Researcher: The target is a MarR family transcriptional regulator from Eubacteriales Family XII. Incertae Sedis: MEPKKEVLNHLLVVMFNQILNIEEKALKKGPYKNLTLGELHVIEAIGYDATLTMSTIATKLDVTVGTLTIAMNNLVKKGYVSRVRSETDRRVVLICLTDLGQEAFMHHSAFHKEMINFTLSVLNPEEGDVLIRALEKMTAYFNQKYLE

The starting binder is a nanobody: QVQLVESGGGLVQAGGSLRLACIASGRTRSLYAMAWFRQAPGKEREFVAAIGLILDLTYYGESVKGRFTISRDNAKNTVYLQMNRLKPEDTAVYFCAAVPEYDYYYDDPNKYDFWGQGTQVTVSS

Computed backbone of the complex, before any changes:
């Protein structure tokens, strides 16, 4: 029996790469081919019907506002994102999705939902419960140890 | 504004096969999943199979798993249900359904917005 550590290392590396590859193929197969995966993840972080500051979005993505600005400018140019002034403080610029951005968001949301449904369909209920508990523990550990 | 038309139903002897087709027309670019449900006389509507339109991942009801195969043809906006080793208890009206907003509950008929009129499948003993 192979050591659990070697198996886990292999599965994590391979699984993350496979998920990213599948996500990219789904993006290029669909109608939003001019988006990069990074830009799609920014759209996801903005949210379907939200208006957020750059700092809020940058925090959600764990990137600097400077890094986010480049992706955001491209998304505005491509027609996925709009900048609007806050109604309560017009000095504040807020970010929201355009109609096209909302379409891309829904397409990407459907991708995630399809992946999750498939994952659950190959597991029995006990396996699903164990998986959720394990991921909750790992997420909490990583957040405490390496993130916020 | 999506229309679904089923075809391929009919009478078949037990152990036989049928292939159902569901052709979608209209604003089909906004569809994210399609499914088959069936309803026998005096029974509640039963989930048969579903296919996600992003990744072509498939799901089956327990009563048909291993016997039925759902598939699709992207070029024709058509979803198929290949039904093998048919049994009398498979006798039902088979409905095609589609949803413009993917939900985790692919087997819940209340989550599907568009429905065909159904096609009768009768399996004689």

Where do they meet?

Modeller: Mainly along a helical stretch of the target. Numbering each chain sequentially, binder I54, L55 and L57 in CDR2 cover target F111, M115 and F118, while their backbone hydrogen-bonds to target E114. CDR3 lies against target M106, K113 and N117, and CDR1 against H107 and A110. All structures and outcomes here are predicted, not measured.

Researcher: Does Y to D at position 105, with Y to L at position 106, improve affinity?

Modeller: Yes, predicted affinity improves, and this variant becomes the parent sequence for further substitutions. Binder position 105 has no stable contact either way, and L106 only grazes target N117, where tyrosine packed. These contacts don't explain the gain.

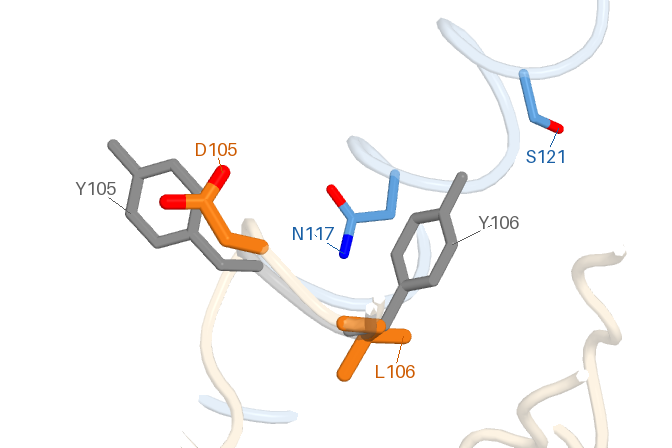
Y to D at position 105 and Y to L at position 106 near target N117 and S121, with old side chains gray, new ones orange and target residues blue. These views use one predicted model apiece and draw its polar contacts as dashes; the text counts only contacts that most of the models share.

Researcher: Would L to K at position 57, with Y to H at position 59, bind better or worse?

Modeller: About the same in prediction, so the parent sequence stays. Binder K57 keeps leucine's contacts with target E114 and F118, perhaps through its hydrocarbon stem. H59 retains target N117 but loses tyrosine's other contacts, which seem dispensable.

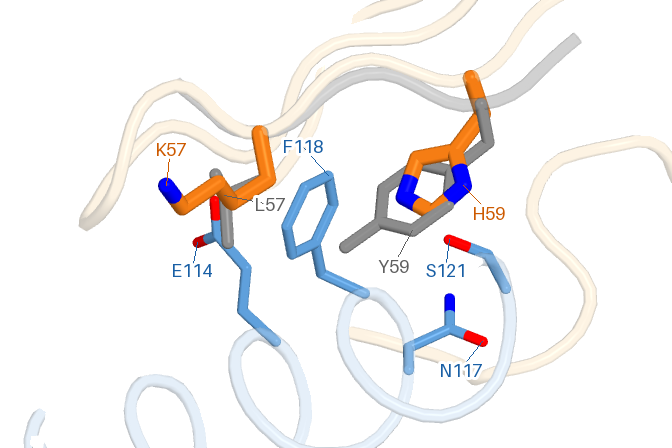
L to K at position 57 and Y to H at position 59, near target E114, N117 and F118.

Researcher: If I introduce Y to W at position 32, L to F at position 55 and L to W at position 57, does binding go down?

Modeller: Yes, predicted binding drops sharply. The original residues fit against target H107, F111 and F118, respectively. Three larger side chains may crowd that surface, but there is no reliable pose to check.

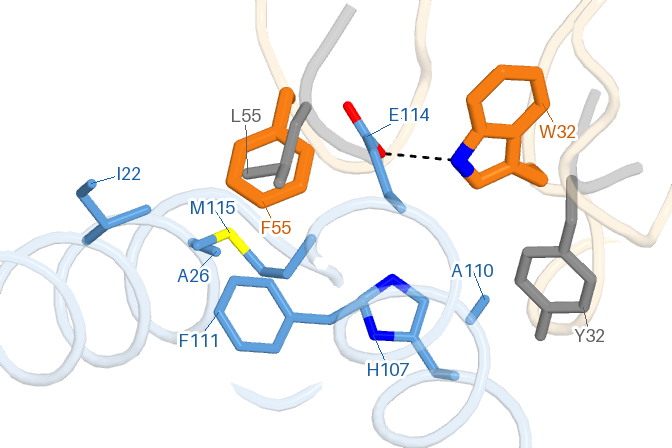
Y to W at position 32 and L to F at position 55, near target H107 and F111.

Researcher: Does Y to T at position 32 push affinity up or down?

Modeller: Up, in prediction, and it is kept. The smaller threonine gives up target H107 but still meets A110. Binder R27 gains a salt bridge to target E103, while binder Y59 and Y102 lose some packing. Removing the ring may let CDR1 settle differently.

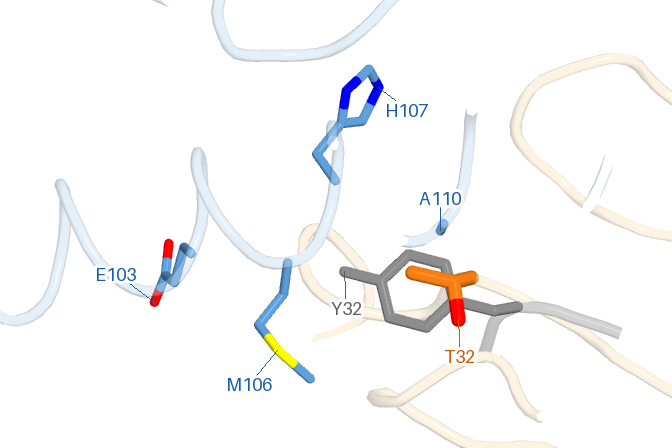
Y to T at position 32, near target E103, H107 and A110.

Researcher: Is R to H at position 27, with L to F at position 57 and P to K at position 100, a predicted improvement?

Modeller: Yes, and all three carry forward. Binder H27 replaces the salt bridge to target E103 with a hydrogen bond and packing. F57 keeps leucine's contacts, and its ring may suit target F118. Position 100 still only brushes target M106. No single substitution can take the credit.

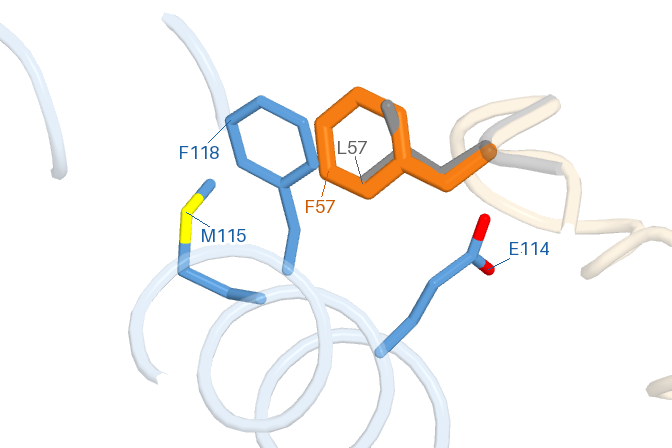
L to F at position 57, near target E114 and F118.

Researcher: Does V to A at position 99 reduce affinity?

Modeller: No, predicted affinity seems steady, and the parent sequence stays. Neither side chain holds a target contact. A salt bridge appears between binder E101 and target K113, without evident net benefit.

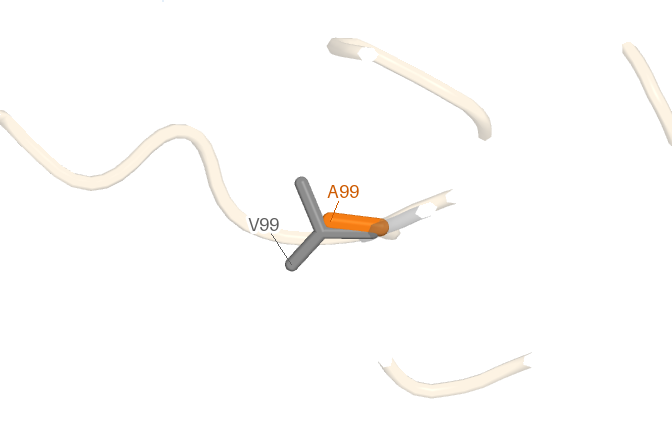
V to A at position 99, with no target residue close enough to draw.

Researcher: Does E to Y at position 101, with Y to N at position 104, improve affinity?

Modeller: No, predicted affinity drops. Binder position 101 still rests on target M106. Y104 packed against target K113 and I116 and made a backbone hydrogen bond to N117, whereas the smaller asparagine only skims K113 and N117, a plausible cause.

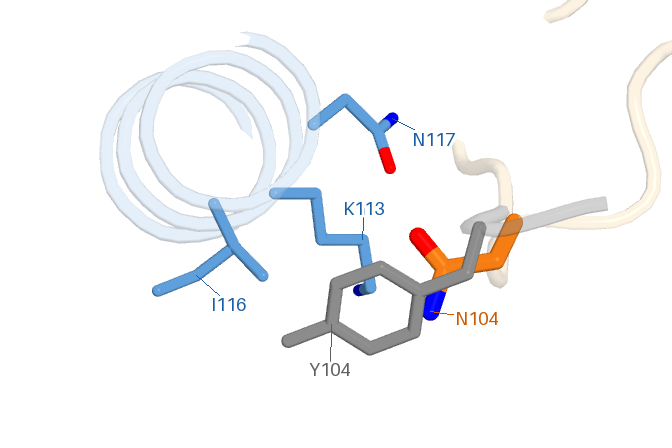
Y to N at position 104, near target K113, I116 and N117.

Researcher: Would D to G at position 56, E to D at position 101 and L to G at position 106 bind better or worse?

Modeller: Better in prediction, making this the parent sequence. The shorter D101 keeps target M106 and adds a salt bridge to K113. G56 preserves the hydrogen bond to target E114, which needs only backbone, and G106 gives up a marginal contact. Binder L55 also reaches target F118. Their contributions can't be separated.

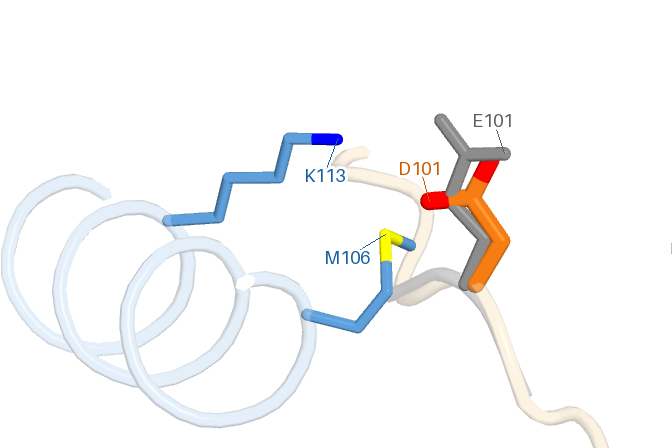
E to D at position 101, near target M106 and K113.

Researcher: If I introduce L to R at position 55 and Y to F at position 104, does binding go down?

Modeller: Yes, predicted binding falls steeply, with no dependable pose. Binder L55 sat among target F111, M115 and F118, where burying a charge is probably costly. Losing the hydroxyl of binder Y104 may also matter.

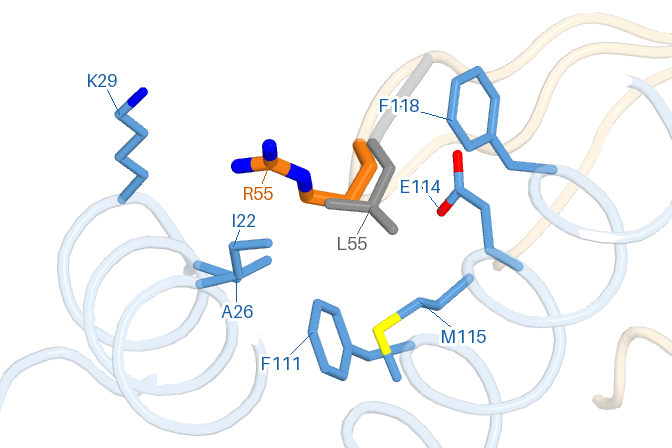
L to R at position 55, near target F111, M115 and F118.

Researcher: Do S to T at position 30, G to A at position 52 and I to P at position 54 push affinity up or down?

Modeller: Far down, in prediction. T30 and A52 pack more closely against target E103 and E114, respectively. P54 keeps isoleucine's packing but loses the backbone hydrogen bond to E114. Proline has no amide hydrogen to donate, which may outweigh the added contact.

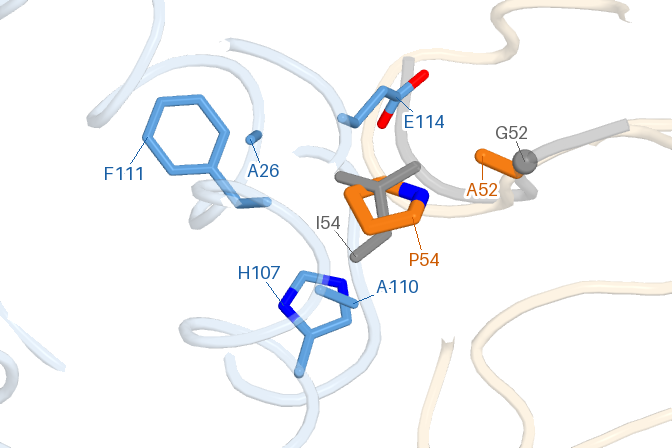
G to A at position 52 and I to P at position 54, near target F111 and E114.

Researcher: Is G to P at position 56, with F to R at position 57 and Y to E at position 59, a predicted improvement?

Modeller: No, a large step backward, and the binder can't be placed with confidence. In the parent sequence, G56 and F57 hydrogen-bond to target E114, while Y59 no longer holds a contact. Proline may disrupt that bonding, and arginine may replace the ring poorly against target F118.

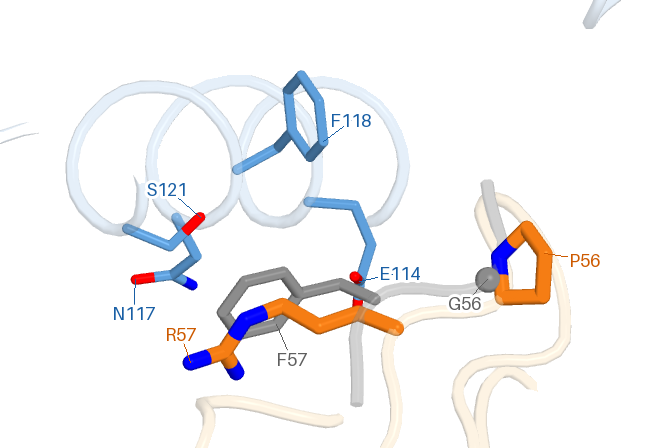
G to P at position 56 and F to R at position 57, near target E114 and F118.

Researcher: Do S to A at position 30, T to S at position 32 and Y to E at position 102 reduce affinity?

Modeller: Yes, predicted affinity seems to decrease greatly, leaving the pose uncertain. Binder S30 grazed target E103 and T32 met A110, while binder Y102 lay across target A110, K113 and E114. Glutamate there would remove the ring and might repel E114.

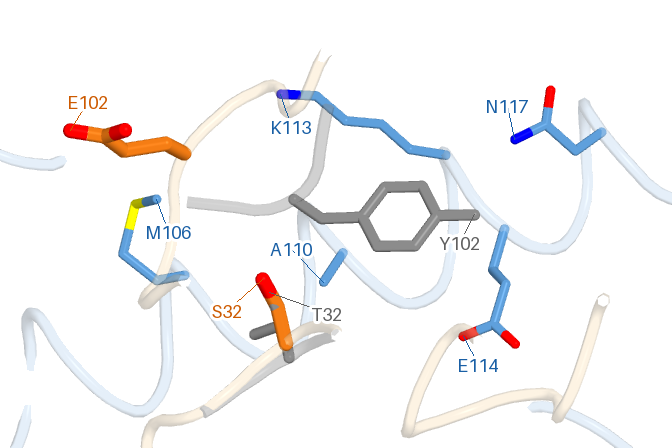
T to S at position 32 and Y to E at position 102, overlaid on the parent sequence's pose near target A110, K113 and E114.

Researcher: Does I to A at position 54, with G to W at position 56, improve affinity?

Modeller: No, modelled affinity drops. Both backbone bonds to target E114 survive, and A54 still meets target H107, A110 and F111, so the contacts offer no clear cause. Alanine may fill that space less well.

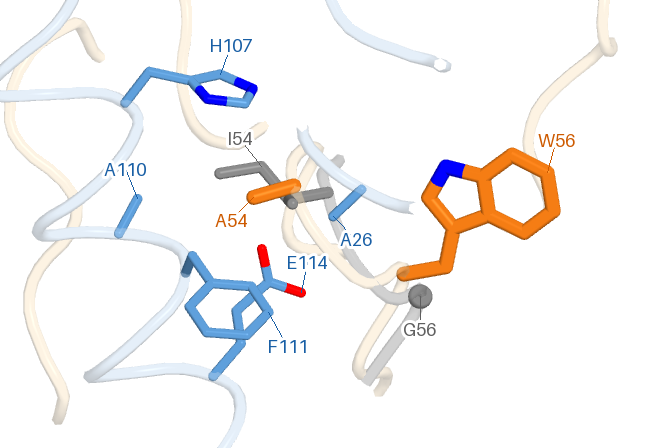
I to A at position 54 and G to W at position 56, near target H107, F111 and E114.

Researcher: Would G to E at position 52, L to G at position 55 and F to N at position 57 bind better or worse?

Modeller: Far worse in prediction, without a trustworthy pose. The variant removes the hydrophobic side chains of L55 and F57, which covered target F111, M115 and F118, and puts an acid near target E114. Either could hurt.

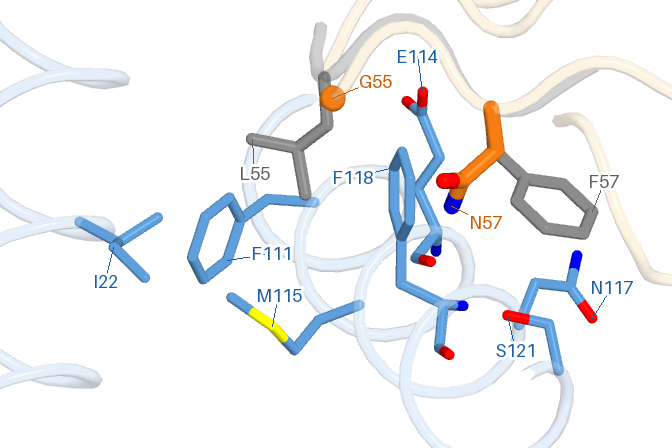
L to G at position 55 and F to N at position 57, overlaid on the parent sequence's pose near target F111, M115 and F118.

Researcher: If I introduce R to S at position 29, F to L at position 57 and V to L at position 99, does binding go down?

Modeller: Yes, computed binding drops heavily. Binder R29 packed against target P31 and Y32 and formed a salt bridge with E103; serine loses the bridge and hardly reaches that loop. L57 keeps target E114 and F118 but loses N117 and S121, and position 99 stays out of contact. Shorter reach at 29 and 57 may be responsible.

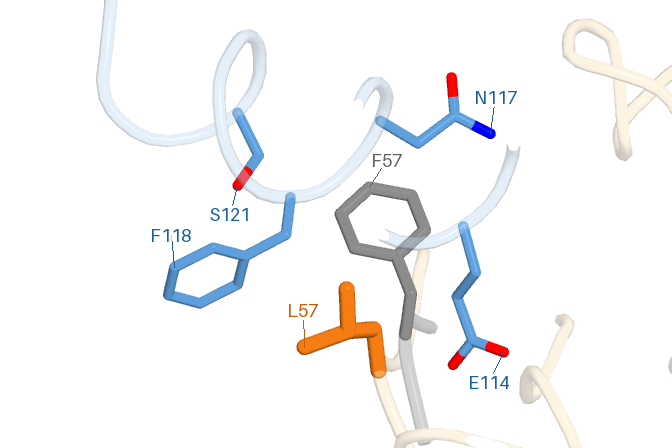
F to L at position 57, near target N117, F118 and S121.

Researcher: Do H to N at position 27, Y to K at position 102 and Y to E at position 104 push affinity up or down?

Modeller: Steeply down, in prediction. N27 loses target E103, K102 keeps only the backbone bond to target K113, and E104 just brushes that lysine. Binder D101 also loses its salt bridge. Charged side chains seem poor replacements for the tyrosines' broad packing.

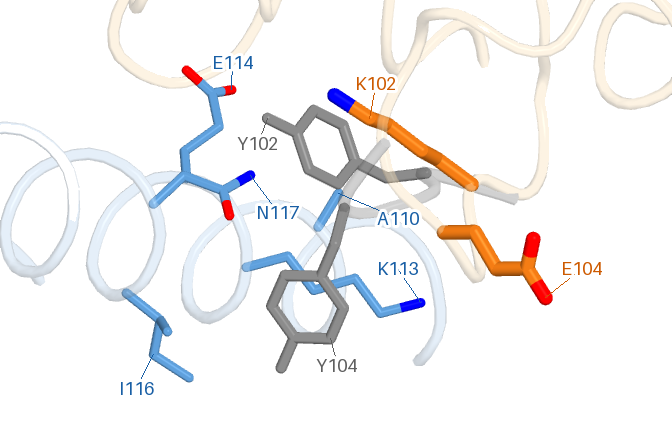
Y to K at position 102 and Y to E at position 104, near target K113, I116 and N117.

Researcher: Is L to F at position 55, with D to E at position 101 and Y to F at position 102, a predicted improvement?

Modeller: No, a large step backward. F55 trades target F118 for I22, and E101 keeps its contacts while adding target S109. F102 retains only target A110, losing the hydrogen bonds to K113 and N117. Tyrosine's hydroxyl may anchor that ring, though bulk at 55 could contribute too.

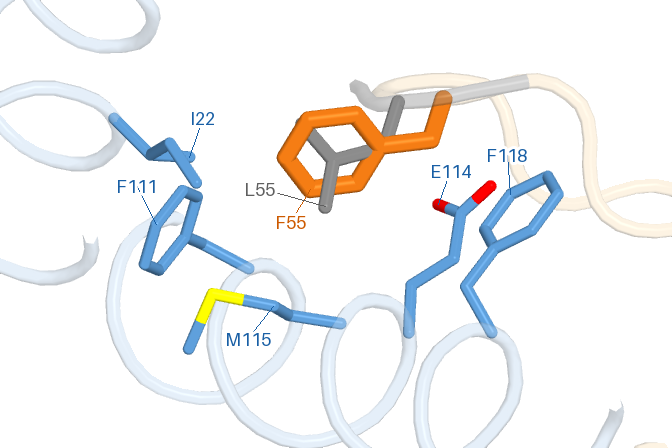
L to F at position 55, near target I22, F111 and F118.

Researcher: Which design is best overall?

Modeller: The one carrying H27, T32, G56, F57, K100, D101, D105 and G106, predicted to bind far better than the start, with a confidently modelled interface: QVQLVESGGGLVQAGGSLRLACIASGHTRSLTAMAWFRQAPGKEREFVAAIGLILGFTYYGESVKGRFTISRDNAKNTVYLQMNRLKPEDTAVYFCAAVKDYDYDGDDPNKYDFWGQGTQVTVSS

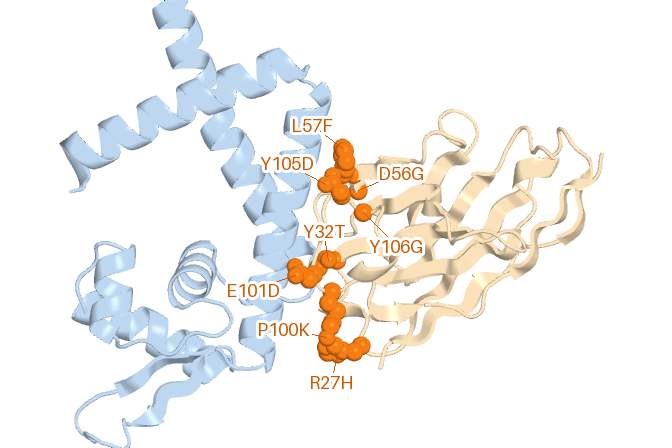
The final complex, with the target pale blue, the binder pale orange and substituted side chains as orange spheres.

Researcher: What does this target want from a binder?

Modeller: The predictions favor a CDR2 backbone at positions 54 to 57 that hydrogen-bonds to target E114, with hydrophobic I54, L55 and F57 covering target F111, M115 and F118. In CDR3, they favor tyrosines at 102 and 104 against target K113 and N117, and aspartate at 101 pairing with K113. In CDR1, they favor threonine over tyrosine at 32, with H27 and R29 reaching target E103.

They disfavor proline at binder position 54 or 56, charge, extra bulk or glycine at 55, and replacing Y102 or Y104. Those warnings come from combined substitutions, so each is an inference.